The target is a rhodanese-like domain-containing protein from Pseudomonadota, possibly one domain of a longer chain.

Target sequence: MNKLIITALTTLLAIGTSAAQAETDNLQMWDKMNEVTVQLEDGPFTITRVKTPPALIKGYLQPMVPAEGVTPVGEIELIQAIGQKDSLIVDMRMKDHVIQLGTIPGSINIPYTEVAMHMDQFGCAKKGEGWDCANATTKVYAFCNSSTCPQSPSGIRAMIREGYPANLIYYYRGGYQEWTIHGLTTVEGEL

The starting binder is a helical miniprotein of 64 residues: MRRLRFANAEKRRAFRLKAHVTFDLYEHGYIDEDELWDLLRKYARMEGVKGVKSARDVEDFIRQ

Predicted complex (target, then binder):
């Protein structure tokens, strides 16, 4: 009796592991991570992120943390960063959308496709075809339109690929749409 | 392996960076294979890149 139980458990475990990873439609919470197990008083509990109506349309819900070490922030943290000498607020939307729709006060527009060309604006030094970011200390607060906008997540990953410390990068996940939903002040886009 | 040709180092760098971002979008499922190729062609034209015949040529370039 004990041998049959052990054999069946081993077979189910292997099949279940492969099938679960291959078949899940769950969204990512972190880049490449779509579930988290937390410890409750009753034992372990798994939190997942299921698809919702925004995820069923183009403009997919982004990972809540776009890369390891990046800090997601809300409106209050972003407001507190505006105008600080140690911080830059980066609107990673395309220029025509910023001109058309406006932006967050104190932000600079560096489109996500171009951010890796401008790492000197964050304190990196040119080094051949790349960058030396070893002495960079600037906190970078990056946003785009919303949690369904891939632009700032992709721009953040590009910054990290160029050597920017992930722990200096802050992700305003709600973006310009959330800013305006809360009725916060906007300004006209420039440059 | 196919060699891409560039007018100068600055154009090579610009194309490499745009290609990396474009493949990041594709790998995360935000664009499909047709959108990937359309964007890579667009960026190749913008930067004057020669020898781009497929998305695979660009993938090979950025993974060097």
């Amino acid at each position: 009796m004990n041998k049959l139980i052990i054999t069946a458990l081993t077979t189910l475990l292997a099949i279940g592991t492969s099938a679960a990873q291959a078949e899940t439609d769950n969204l990512q919470m972190w880049d490449k991570m779509n579930e988290v197990t937390v410890q409750l008083e009753d034992g372990p509990f798994t939190i997942t992120r299921v698809k919702t109506p925004p995820a069923l349309i183009k403009g997919y819900l982004q990972p809540m943390v776009p890369a390891e070490g990046v800090t997601p922030v809300g409106e209050i943290e972003l407001i507190q960063a505006i105008g600080q000498k140690d911080s830059l607020i980066v609107d990673m939307r395309m220029k025509d959308h910023v001109i058309q729709l406006g932006t967050i006060p104190g932000s600079i527009n560096i489109p996500y496709t171009e951010v890796a060309m401008h790492m000197d604006q964050f304190g990196c030094a040119k080094k051949g075809e790349g960058w030396d970011c070893a002495n960079a200390t600037t906190k970078v607060y990056a946003f785009c339109n919303s949690s369904t906008c891939p632009q700032s997540p992709s721009g953040i990953r590009a910054m990290i690929r160029e050597g920017y410390p992930a722990n200096l990068i802050y992700y305003y996940r709600g973006g310009y749409q959330e800013w305006t939903i809360h009725g916060l002040t906007t300004v006209e886009g420039e440059l | 392996m196919r060699r891409l040709r560039f007018a100068n180092a600055e154009k090579r760098r610009a194309f490499r960076l745009k290609a990396h971002v474009t493949f990041d979008l594709y790998e995360h499922g935000y664009i499909d294979e047709d959108e990937l190729w359309d964007l890579l062609r667009k960026y190749a034209r913008m930067e004057g890149v020669k020898g781009v015949k497929s998305a695979r040529d660009v993938e090979d370039f950025i993974r060097q």

The site combines helical residues of the target, including A116, M117, S154, R157, R161 and E162, with W131 on a strand and loop residues such as Q62, Y112 and E129. The binder lays its first helix across this surface. All structures and changes in binding described here are predictions, not measurements. Each candidate is compared with the parent sequence, the best design up to that point.

## Candidate 1: G29I

Once G29I is made, the binder is predicted to grip the target more loosely than the parent sequence does. G29, in the loop after the first helix, only grazes the target's Y60, and the variant cannot be placed reliably. Glycine may allow a turn that branched isoleucine resists.

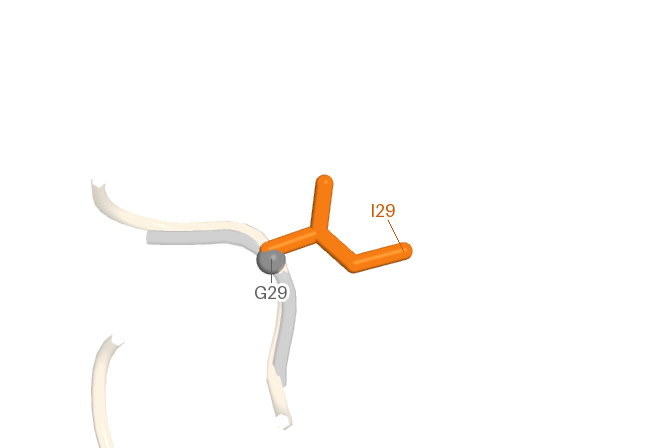
G29I, with no target residue near enough to draw; close-ups show old side chains in gray, new ones in orange and target residues in blue. Each close-up shows one of several predicted models, with close polar atoms joined by dashes; the discussion ignores those that don't recur across predictions.

## Candidate 2: A9E, E35W, Y43W

With A9E, E35W and Y43W, the predicted outcome is a looser binder, with no dependable pose. A9 lies near the target's E129, where glutamate could be repelled. In the second helix, W35 cannot keep the salt bridge from E35 to the target's K58, and Y43 only brushes the target's T113. Any of these replacements could be responsible.

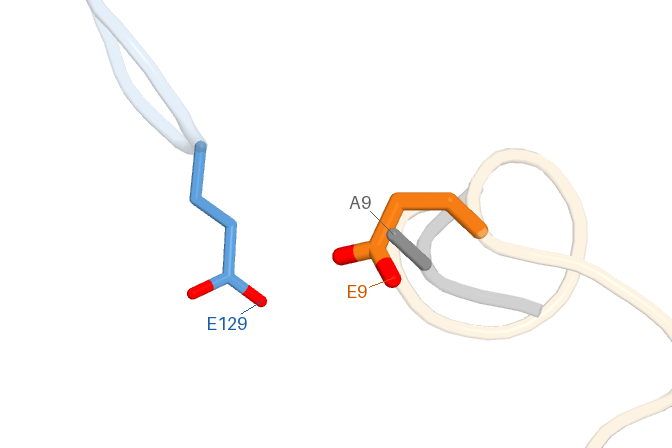
A9E beside the target's E129.

## Candidate 3: R13Q, D24A, E35S

Against the target, the R13Q, D24A, E35S variant performs worse than the parent sequence in the model, and its placement is uncertain. R13 packs against the target's M117, E129 and W131. D24 hydrogen-bonds to the target's S154 and pairs with its R157. Removing that carboxylate along with E35's plausibly costs electrostatic attraction.

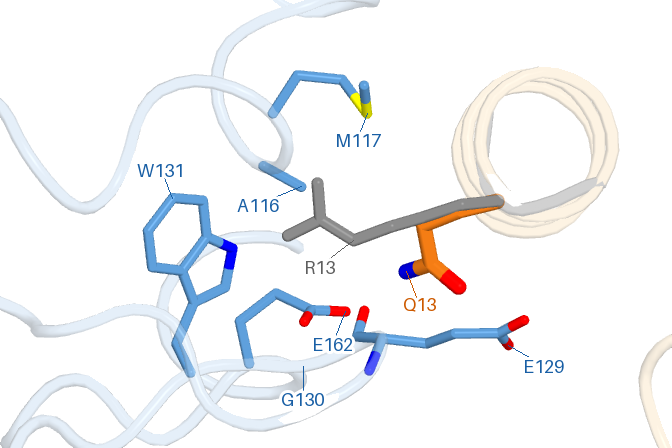
R13Q overlaid on the parent pose, near the target's M117, E129 and W131.

## Candidate 4: Y30W

What Y30W does to predicted binding is leave it about as it is. In the binder's loop, tyrosine touches the target's Y60, Q62 and P150 and hydrogen-bonds to Q62. Tryptophan keeps only Y60 and P150, so the Q62 bond seems dispensable, at least with a larger ring. The parent sequence stays.

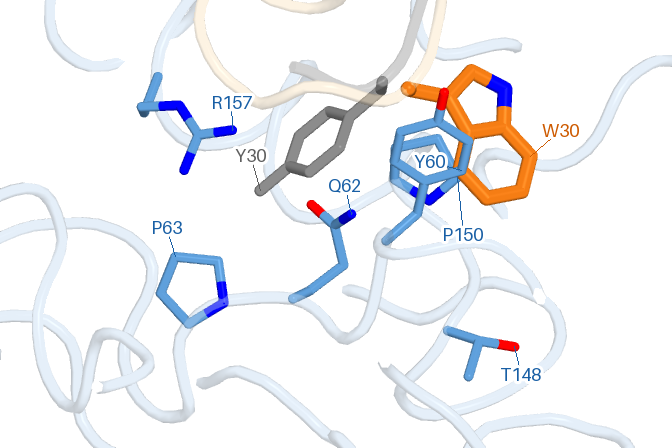
Y30W among the target's Y60, Q62 and P150.

## Candidate 5: R13M

Computed against the parent sequence, R13M is strongly positive for binding. Methionine gives up arginine's hydrogen bond to the backbone of the target's E129, but keeps the packing against M117, E129 and W131 and adds G130. The binder's A9 also settles against E129. This largely nonpolar patch probably prefers a side chain with no charge to bury. R13M is carried forward.

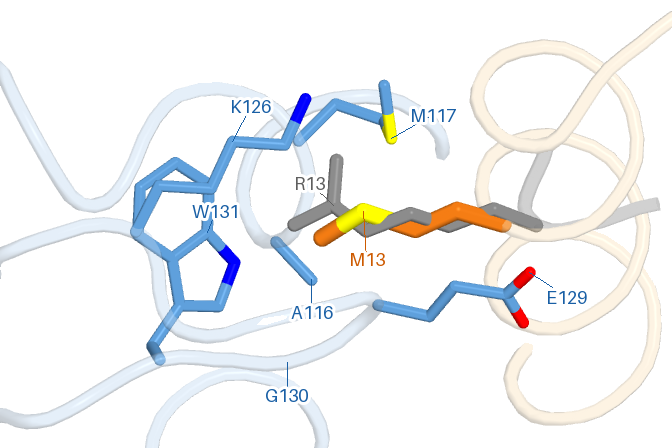
R13M with the target's M117, E129, G130 and W131.

## Candidate 6: L17V, H20F, I62E

Once L17V, H20F and I62E are made, the binder is expected to grip more tightly than the parent sequence does. V17 retains the target's A116 and M117 while losing E162. Where H20 touches only the target's R161, F20 spreads over R157, A158 and R161, whose aliphatic portions suit an aromatic ring. In the third helix, I62 has no steady partner, whereas E62 forms a salt bridge and a backbone hydrogen bond with the target's R161. The binder's V21 and D24 also close in on the target's S154. The credit cannot be divided, and all three replacements are kept.

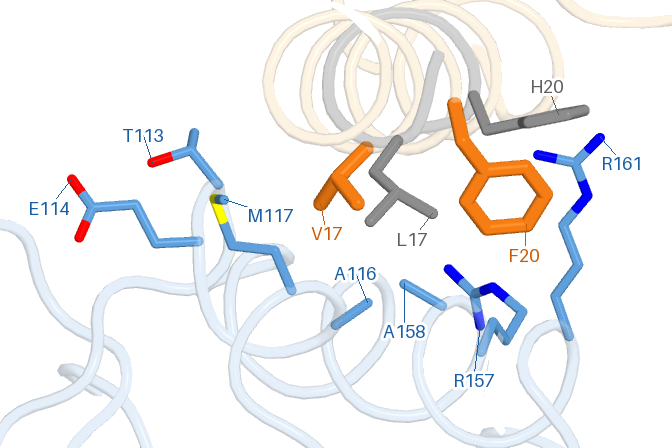
L17V and H20F facing the target's A116, M117, R157, A158 and R161.

## Candidate 7: E10A, L25F, Y30G

For E10A, L25F and Y30G, the modelled result is a much looser binder. Position 10 has no lasting contact either way. F25 keeps leucine's packing on the target's Y112 and P150 and adds Q151, but G30 abandons the target's Q62 and P150, and the binder's V21 loses a backbone hydrogen bond to S154. Stripping the loop's side chain may outweigh the added contact, though F25 could also crowd the helix.

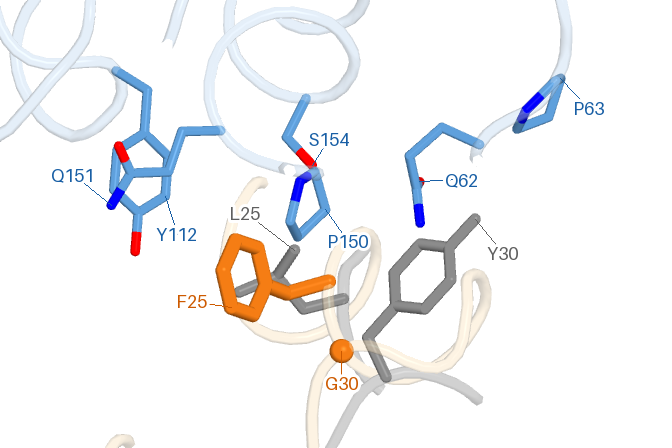
L25F and Y30G near the target's Q62, Y112, P150 and Q151.

## Candidate 8: M13V, V17L, D24H

The M13V, V17L, D24H variant is predicted to perform far worse than the parent sequence, and no trustworthy pose emerges. V13 may be too short to reach the target's W131, while L17 restores the starting residue. H24 lacks the negative charge that pairs with the target's R157, a likely but unisolated cause.

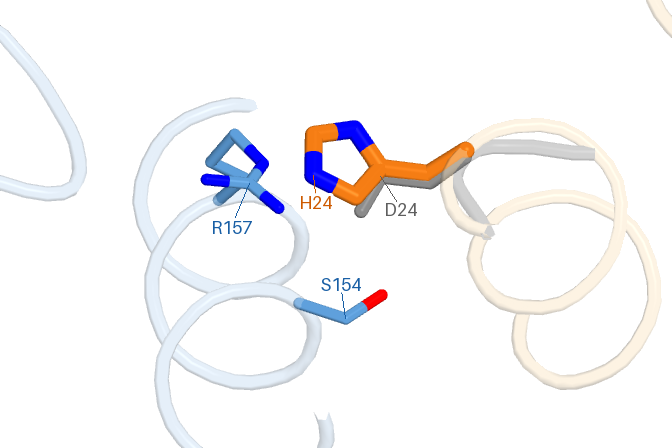
D24H overlaid on the parent pose, beside the target's S154 and R157.

## Candidate 9: V21Y

What V21Y does to computed binding is weaken it greatly. V21 nestles among the target's Y112, T113 and S154 near the middle of the interface. The variant has no settled position, suggesting that tyrosine is too large for this space.

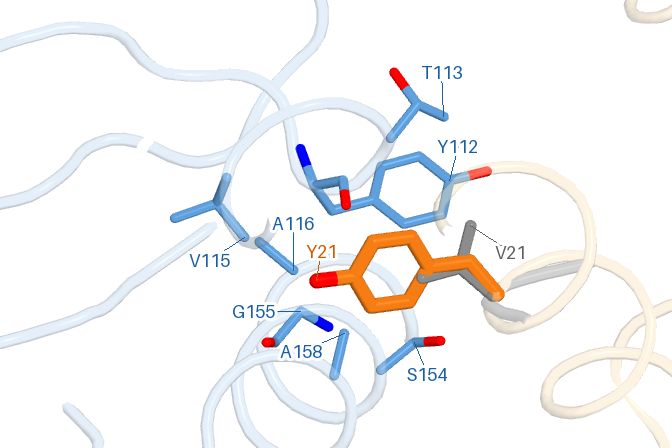
V21Y overlaid on the parent pose, among the target's Y112, T113 and S154.

## Candidate 10: K18N, H28W, E62D

Computed together, K18N, H28W and E62D are strongly negative for binding. K18 packs on the target's T113, which N18 only skims. W28 keeps histidine's contact with the target's R157 and adds P63, and D62 preserves the bonds to R161. The binder's V21 slips off the target's S154, but these modest shifts do not explain so large a decline.

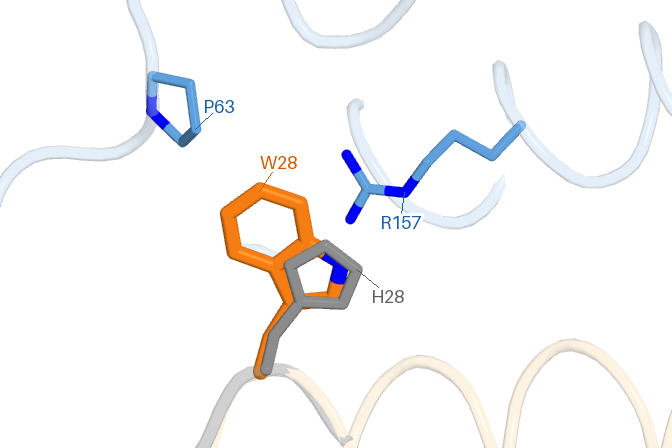
H28W with the target's P63 and R157.

## Candidate 11: H28N

Once H28N is made, the predicted grip is far looser than that of the parent sequence, and the pose becomes unreliable. H28 ends the first helix, rests on the target's R157 and, in the starting design, hydrogen-bonds to its D31. Asparagine can also hydrogen-bond, so histidine's particular shape and reach probably matter.

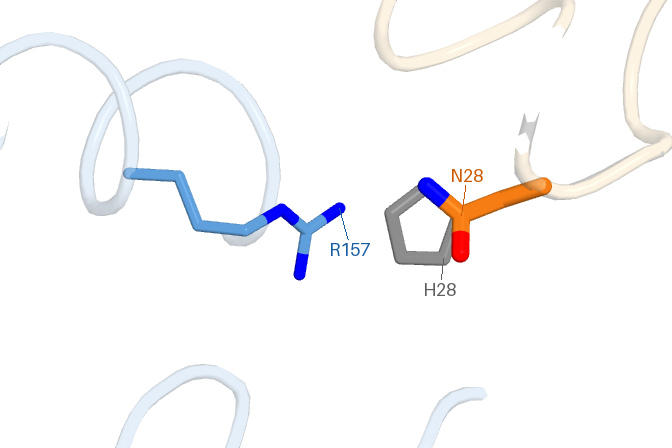
H28N overlaid on the parent pose, beside the target's R157.

## Candidate 12: M13L

For M13L, the prediction is a binder tighter than the parent sequence. Methionine touches the target's M117 and W131, leucine only W131. The binder's R12 gains packing on the target's E129, while V21 loses its hydrogen bond to S154. The contacts do not account for the gain, though less flexible leucine may be easier to hold in place. M13L is carried forward.

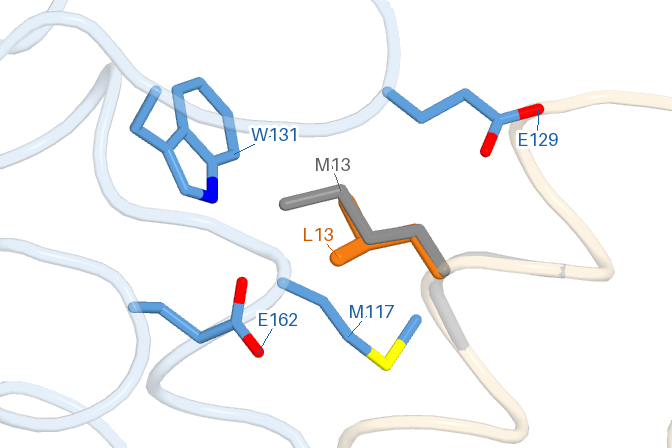
M13L near the target's M117 and W131, with the old binder overlaid on the new pose.

## Candidate 13: L13Y, F20W, E62W

Against the target, the L13Y, F20W, E62W variant performs far worse in the model. Y13 hydrogen-bonds to the target's W131 and A116 backbone and packs on M117 and E129. W20 covers the same residues as F20, while W62 loses hold of the target's R161. The binder's R12 and V21 also shed packing. The missing salt bridge, or a polar hydroxyl in the nonpolar patch, may be the cost.

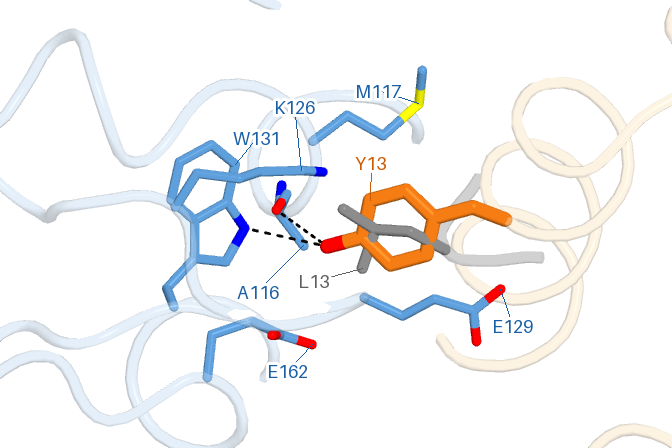
L13Y among the target's A116, M117, E129 and W131.

## Candidate 14: Y30N

What Y30N does to expected binding is leave it essentially unchanged. Asparagine preserves the hydrogen bond to the target's Q62 and the packing on P150, so a ring appears unnecessary here. The parent sequence keeps Y30.

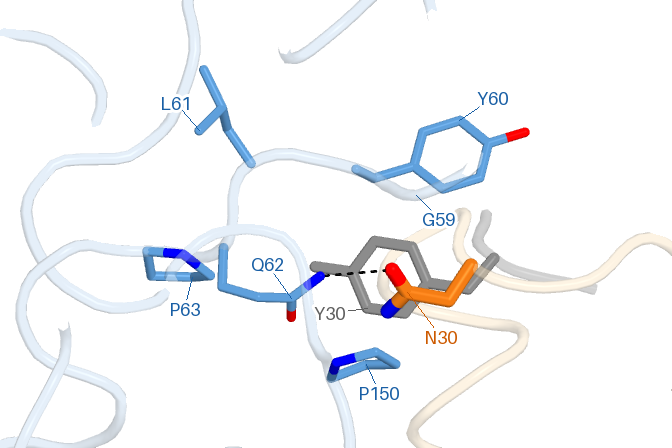
Y30N with the target's Q62 and P150.

## Candidate 15: L13R, V17I, E62I

Computed against the parent sequence, L13R, V17I and E62I are sharply negative for binding. R13 hydrogen-bonds to the target's backbone at A116 and E129 and pairs with E162, and I17 packs as valine does. However, I62 forfeits the salt bridge to the target's R161, and the binder's R16 and H28 lose hydrogen bonds to E129 and D31. As candidate 5 suggests, arginine's polar contacts at position 13 may not repay its burial.

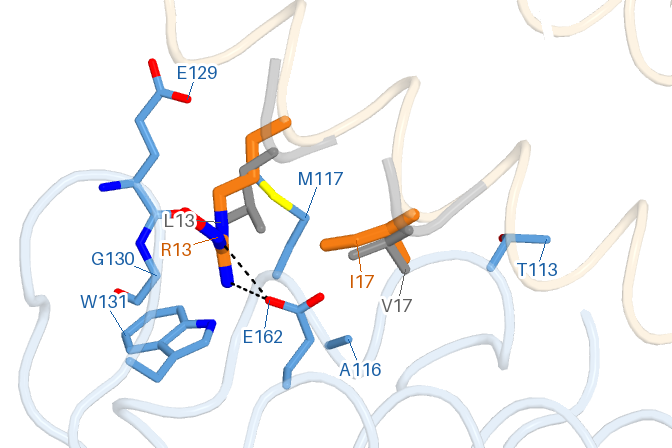
L13R and V17I facing the target's A116, M117, E129, W131 and E162.

## Candidate 16: R16Q, Y30S, E62D

Once R16Q, Y30S and E62D are made, the binder is predicted to grip far more loosely, with no clear placement. R16, although close to the target's like-charged R161, forms a salt bridge with E162 that glutamine cannot. S30 may fall short of the target's Q62 and P150. D62 reaches R161 in candidate 10, but that variant also declines, so it remains a suspect.

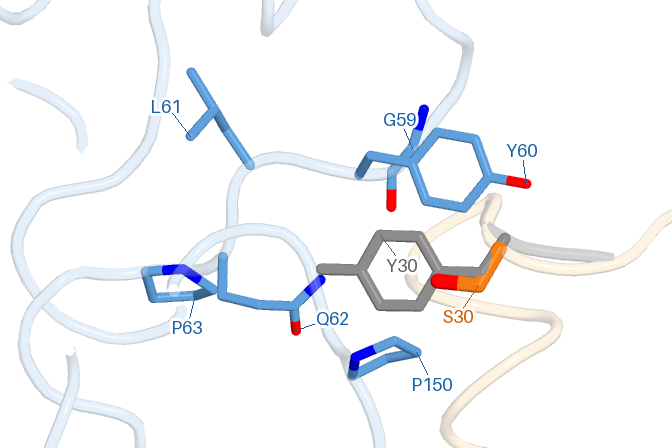
Y30S overlaid on the parent pose, near the target's Q62 and P150.

## The resulting design

The best design is candidate 12, which differs from the start by R13L, L17V, H20F and I62E. It is predicted to bind far better than the starting binder, with a confidently modelled interface.

Final sequence: MRRLRFANAEKRLAFRVKAFVTFDLYEHGYIDEDELWDLLRKYARMEGVKGVKSARDVEDFERQ

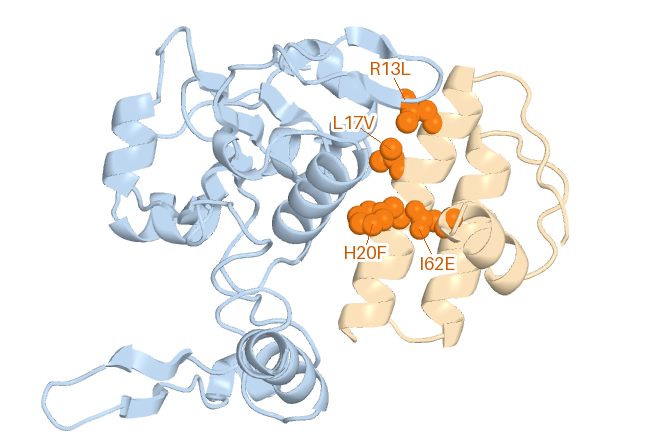
The final complex, with the target in pale blue, the binder in pale orange and the changed side chains as orange spheres.

## What the target wants

The predictions favor a first helix with closely fitting nonpolar side chains: leucine, or next best methionine, at position 13 against the target's W131, and compact valine at 21 beside Y112. The best design also sets V17 on the target's A116 and M117, F20 over R157, A158 and R161, and L25 on P150, although these are never tested singly.

Around this core, the favored design matches charges, pairing the binder's R12 and R16 with the target's E129 and E162, and the binder's D24 and E62 with the target's R157 and R161. Histidine is preferred at 28, while position 30 accepts tyrosine, tryptophan or asparagine, all of which reach the target's P150.

The predictions argue against arginine at 13, tyrosine at 21, asparagine at 28 and isoleucine at 29. With less certainty, since the replacements come in groups, they also discourage removing the charges at 16, 24 and 62 or shrinking position 30 to glycine or serine.